The nanobody in this run covered a mostly helical patch on a Rap1a immunity protein domain-containing protein from Alphaproteobacteria. That surface combined small and greasy side chains with a tyrosine, a threonine and several charged residues, and it ran out to the tail of the chain.

Target sequence, possibly one domain of the full protein: MEGRDRYTYVAGIVEGLAHARFVKDAKDTQGRACIYTWFYNDKATIQKIYEAFERYPGTLPGAIVGALAATKCGV

Starting nanobody: EVQLVESGGGLVQPGGSLRLSCAASDYLSRFLAMGWYRQAPGKGREFVAAILLNDLEDYADSVKGRFTISRDNSKNTVYLQMNSLRAEDTAVYYCAAVSLGRSFRFYWGQGTQVTVSS

This is the structural model for those sequences.
Amino acid sequence: MEGRDRYTYVAGIVEGLAHARFVKDAKDTQGRACIYTWFYNDKATIQKIYEAFERYPGTLPGAIVGALAATKCGV
Amino acid sequence: EVQLVESGGGLVQPGGSLRLSCAASDYLSRFLAMGWYRQAPGKGREFVAAILLNDLEDYADSVKGRFTISRDNSKNTVYLQMNSLRAEDTAVYYCAAVSLGRSFRFYWGQGTQVTVSS
Repeated sequence: MEGRDRYTYVAGIVEGLAHARFVKDAKDTQGRACIYTWFYNDKATIQKIYEAFERYPGTLPGAIVGALAATKCGV
Repeated sequence: EVQLVESGGGLVQPGGSLRLSCAASDYLSRFLAMGWYRQAPGKGREFVAAILLNDLEDYADSVKGRFTISRDNSKNTVYLQMNSLRAEDTAVYYCAAVSLGRSFRFYWGQGTQVTVSS
């Protein structure tokens, strides 16, 4: 997976997680905003995600990204 | 069941330092991440710091440069070195571990009180 395509793939997962969090939080925006800030406003996050993909090659990417988002932003 | 036990909390003056410890009942290598969270009275639990696989670190903006997370795999223990403490750091500090399986799971310690007061 090439760099631009890999980034876009991960961003799609993150957008889905952020929306799911907003729904789970009964339209409270704090959890969704945390996920957006974690991914878009911290330039180190994408590299942490890519390294987790390498460490867990048999685990679905959504589970990995979800776990990292939950580490930063709770559930 | 994984058990996490925090220690090292206490009362300290502003500008002081504390070191928190979190002893795990299982190998640290089983976890995607371990970290520290805190909860002040009347507030939600907030992220403080995490150490990921490969020793990558993440910090809340409010603690960057003051707090350092580390681990000792031989002791199954994660540490939080807290320097330049401020009154707003007063909270119960919780250790947590995150595992992967079919879905991710959090394991939580019981918490240790940190109070920063003049």

All structures and binding effects here were computed rather than measured, and they may be mistaken. Each step made one or two swaps in the running best, at first the starting design. Residues belong to the binder unless marked as the target's.

## Step 1: L32I + F104R

In CDR1, L32 rested on target Y56, A67 and L68, while F104 in CDR3 covered target G66, A67, A70 and V75. L32I + F104R gave a far worse predicted binder and was dropped. The nanobody could no longer be placed reliably. A charge on that nonpolar surface may have been costly, but either swap could have been responsible.

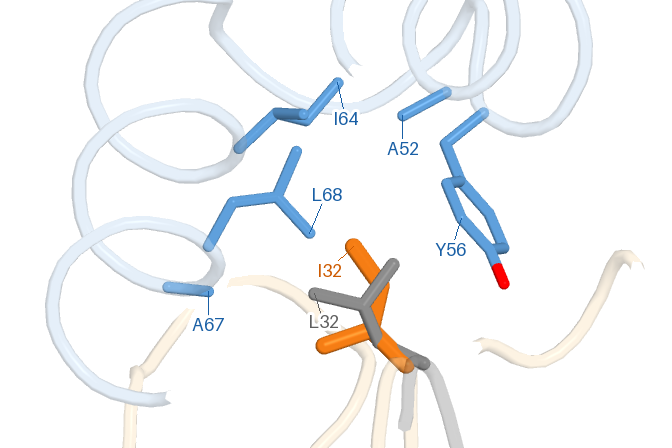
L32I beside target Y56, A67 and L68, with the old side chain gray, the new one orange and target residues blue. In every panel, a dashed line is a polar contact in that particular model; a bond that most other predictions lack is treated as absent in the text.

## Step 2: L53A

L53 in CDR2 leaned on target R55 and Y56. With L53A introduced, predicted affinity rose, and this became the running best. Alanine still touched target R55, while F47 gained contact with target T71 and L100 with target I64. Perhaps leucine's shape had kept the binder from settling.

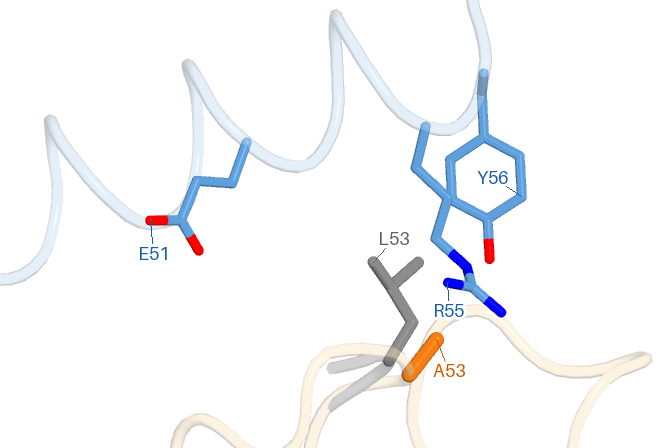
L53A with target E51, R55 and Y56.

## Step 3: S29R + F106Y

S29 in CDR1 grazed target R55, and F106 in CDR3 sat against target A70. Relative to the running best, S29R + F106Y made the modelled interaction far weaker, so neither was kept. No dependable pose emerged to show which swap did the damage.

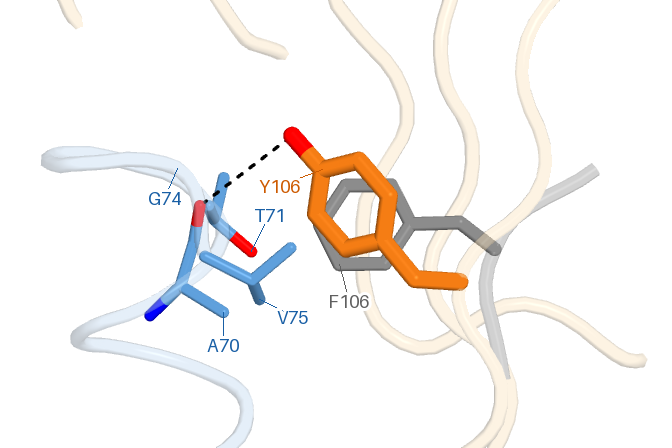
F106Y with target A70, T71, G74 and V75.

## Step 4: N54H

N54 in CDR2 hydrogen-bonded to target E51. When it came to N54H, predicted binding got worse, and asparagine stayed. Histidine kept the bond, the F31 backbone gained one to target Y56, and L56 met target E51, so the contacts did not explain the loss.

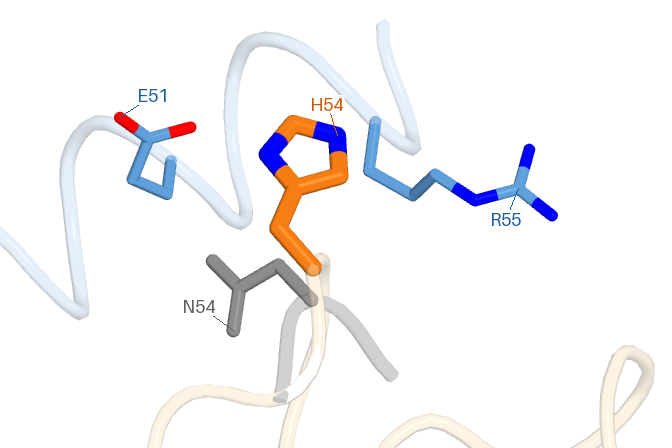
N54H near target E51 and R55.

## Step 5: L32F + F104Y

L32 still lay on target Y56, A67 and L68, and F104 on target G66, A67, A70 and V75. With L32F + F104Y, affinity was expected to increase, and both were carried forward.

F32 kept the same partners, and Y104 kept all but target V75. L100 gained target T59 and A63, although L52 left target K48 and N54 lost its bond to target E51. Rings may suit a surface of such small side chains, but neither swap was tested alone.

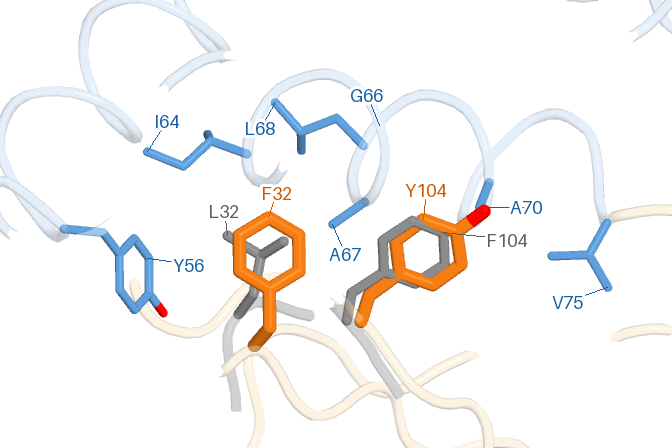
L32F + F104Y among target Y56, G66, A67, L68 and A70.

## Step 6: A33S

A33 in CDR1 only brushed target T71. A33S produced a better predicted binder and a new running best. Serine pressed against that threonine and hydrogen-bonded to it, while framework Y37 gained bonds to the backbone of target A70, K72 and G74. F47 and L52 gave up contact with target T71 and L68, respectively. The small hydroxyl probably helped seat the binder against the end of the helix.

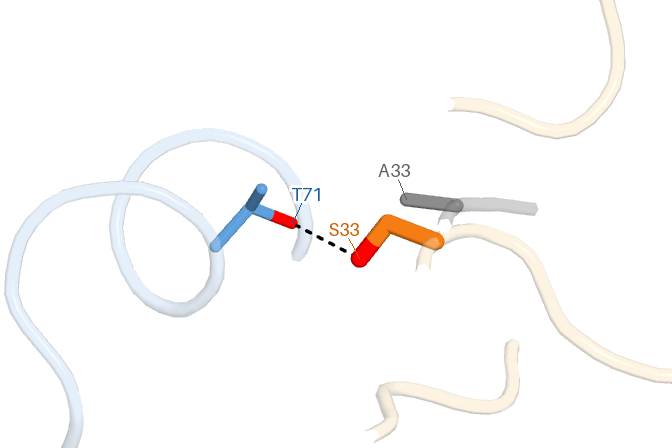
A33S next to target T71.

## Step 7: S99R

S99 in CDR3 had no lasting contact with the target. With S99R introduced, computed affinity held steady, and the running best was unchanged. Arginine found no steady partner either, which probably explained the indifference.

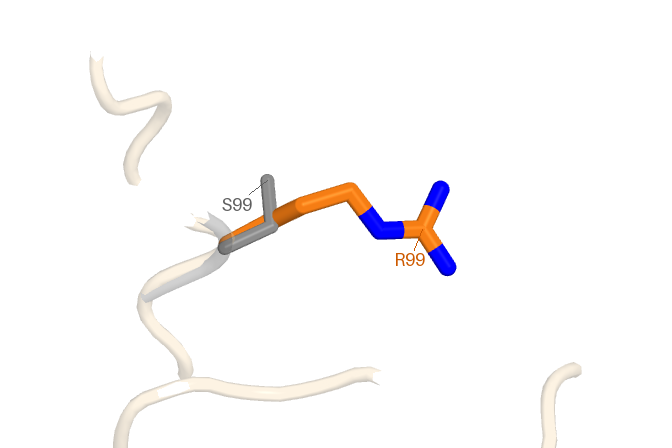
S99R, with no target residue near enough to draw.

## Step 8: L56E

L56 in CDR2 lay against target K48. Relative to the running best, L56E made the predicted interaction neither stronger nor weaker, and it was set aside. Glutamate sat near the like charge of target E51, and D58 lost its salt bridge to target K48. Both looked unfavorable, so this region may have been forgiving.

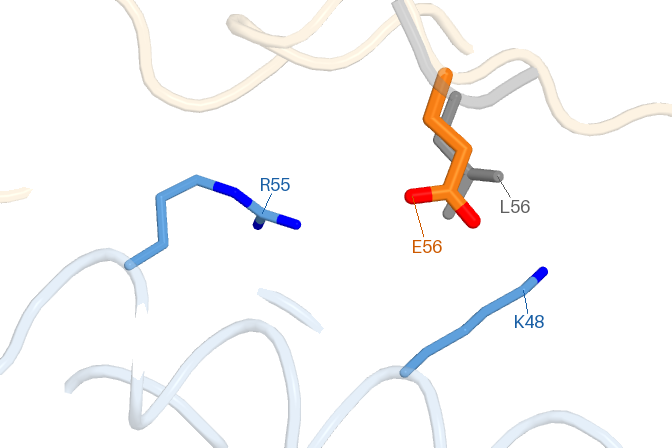
L56E near target K48 and R55.

## Step 9: V98L

V98 in CDR3 nestled against target A67 and A70. As for V98L, modelled binding got far worse, and valine stayed. Leucine held only target A70, and Y37 lost its bonds to the backbone of target A70, K72 and G74. Despite some new CDR2 contacts, the longer side chain may have levered a close-fitting region out of position.

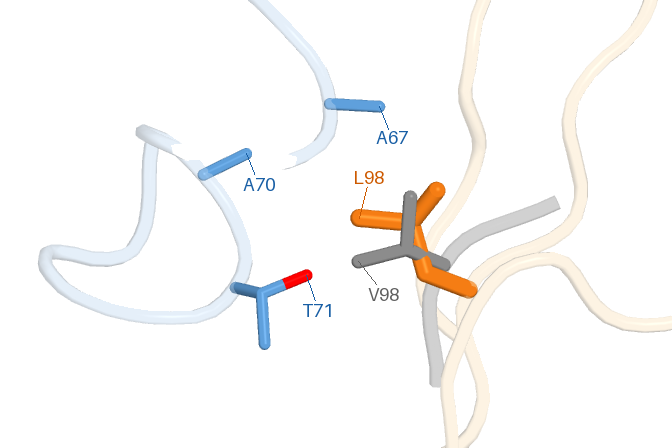
V98L with target A67, A70 and T71.

## Step 10: L52F + Y104R

L52 in CDR2 just reached target L68 and T71, while Y104 covered target G66, A67 and A70. Given L52F + Y104R, affinity was expected to decrease, and the pair was discarded. F52 settled onto both its neighbors, but R104 had no steady partner, and Y37 and L100 also lost contacts. Losing the ring at 104 plausibly outweighed any gain at 52, though the effects could not be separated.

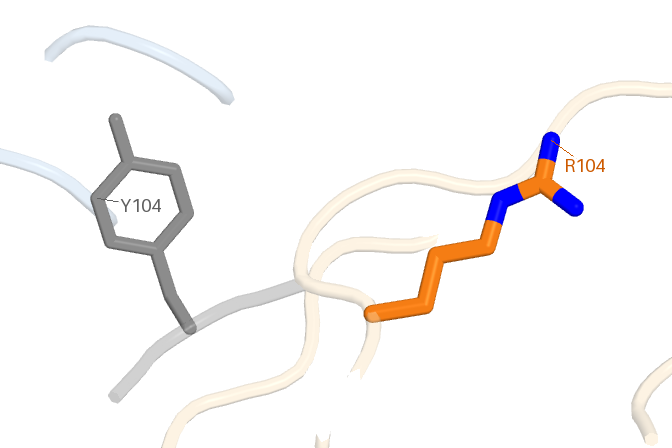
Y104R, with the old binder laid onto the new pose and no target residue near enough to draw.

## Step 11: L56I

L56 still rested on target K48. L56I brought no real change in predicted binding and was not adopted. Isoleucine only skimmed target K48 and E51, while L52 regained target L68. Close packing at 56 seemed to matter little.

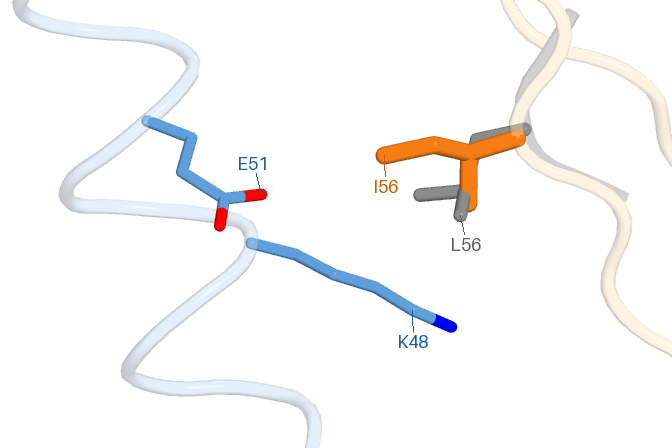
L56I beside target K48 and E51.

## Step 12: V98P + S103A

In CDR3, V98 touched target A67 and A70, and S103 grazed target A63. With V98P + S103A introduced, predicted affinity fell sharply, and both were dropped. There was no trustworthy pose to inspect. Proline restricts the backbone and removes an amide hydrogen, so it may have distorted the loop, but S103A could not be ruled out.

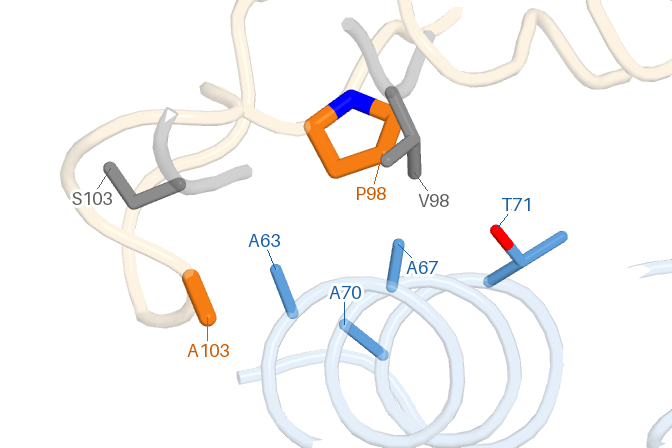
V98P + S103A with target A63, A67, A70 and T71.

## Step 13: A53Y + S99R

By now A53 made only glancing contact with target Y56, and S99 still had no steady partner. Relative to the running best, A53Y + S99R made the modelled interaction stronger, and both were kept.

Y53 spread across target A52, R55 and Y56, and N54 recovered its bond to target E51, although V98 and L100 shed some packing. R99 remained unengaged and had been neutral alone, so tyrosine probably deserved the credit. Its flat ring may have fitted where branched leucine had not.

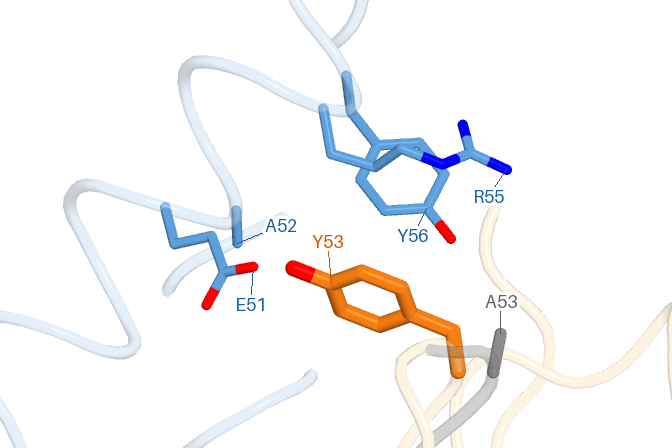
A53Y among target E51, A52, R55 and Y56.

## Step 14: L56Q

In the new running best, L56 again leaned on target K48. When it came to L56Q, predicted binding stayed where it was, and leucine remained. Glutamine hydrogen-bonded to target E51 while N54 lost its own bond there, apparently an even trade.

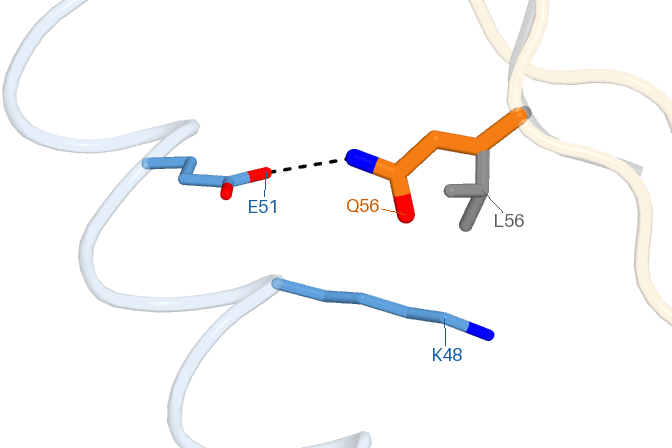
L56Q with target K48 and E51.

## Step 15: L100R

L100 in CDR3 contacted target Y56, T59 and A63. With L100R, affinity was expected to stay put, and the swap was not taken up. Of those partners, arginine kept only target Y56. New packing of F32 on target A52 and Y37 on target C73 may have compensated.

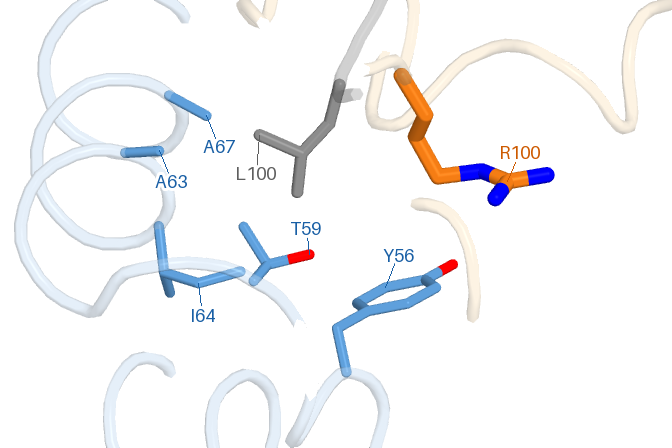
L100R near target Y56, T59 and A63.

## Step 16: A50N + D58N

In CDR2, A50 lightly touched target T71, while D58 formed salt bridges with target K48 and K72, close to the like-charged target D42. A50N + D58N made a worse predicted binder and was rejected. N50 packed against target T71 and bonded to its backbone, N58 made just a hydrogen bond to target K48, and L52 left target L68. The lost salt bridges were a plausible cause, though crowding at 50 was also possible.

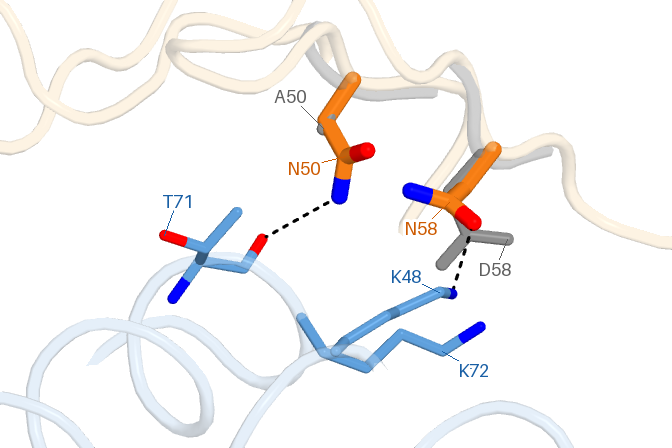
A50N + D58N with target K48, T71 and K72.

## Step 17: F32E

F32 lay across target Y56, A67 and L68. With F32E introduced, computed affinity fell steeply, and phenylalanine stayed. Glutamate formed a salt bridge with target R55, hydrogen-bonded to target Y56 and still touched target L68, but Y53 came away from target A52 and Y56. The new polar bonds probably could not repay the lost packing and the cost of putting a charge on a greasy patch.

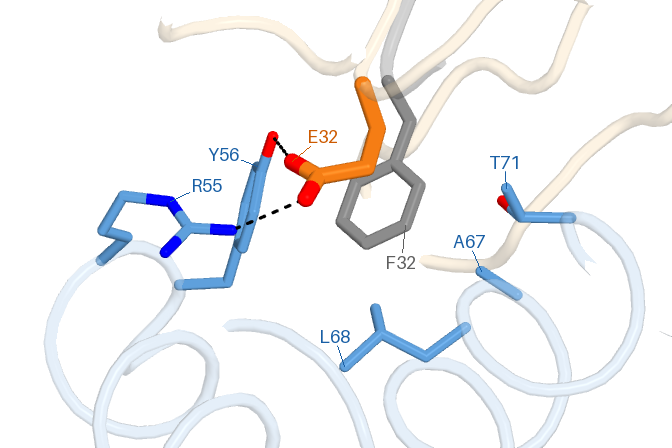
F32E among target R55, Y56, A67 and L68.

## What this target wants

The overall best came from step 13. It carried L32F + A33S + L53Y + S99R + F104Y and was predicted to bind far better than the start, with a confidently modelled interface.

Final nanobody: EVQLVESGGGLVQPGGSLRLSCAASDYLSRFFSMGWYRQAPGKGREFVAAILYNDLEDYADSVKGRFTISRDNSKNTVYLQMNSLRAEDTAVYYCAAVRLGRSYRFYWGQGTQVTVSS

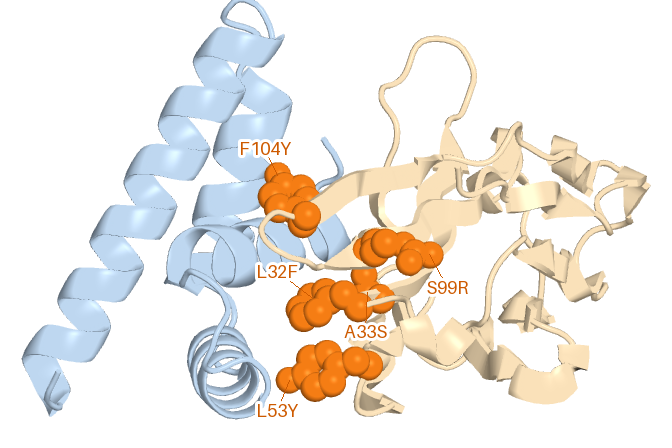
The whole final complex, with the target pale blue, the binder pale orange and side chains that differ from the start as orange spheres.

The predictions favored aromatic cover for the target's helices: F32 on target Y56, A67 and L68, Y53 on target A52, R55 and Y56, and Y104 on target G66, A67 and A70. Compact V98 fitted against target A67, and F106 covered target A70, G74 and V75.

They also favored well-placed polar groups: a small hydroxyl at 33 for target T71, Y37 for the backbone near the target's tail, and asparagine over histidine at 54 for target E51. An acid at 58, between target K48 and K72, probably helped too. Positions 56, 99 and 100 tolerated the swaps tried.

The predictions argued most clearly against an acid at 32 and the longer leucine at 98. Arginine at 104 and proline at 98 also looked best avoided, although both were seen only in paired swaps.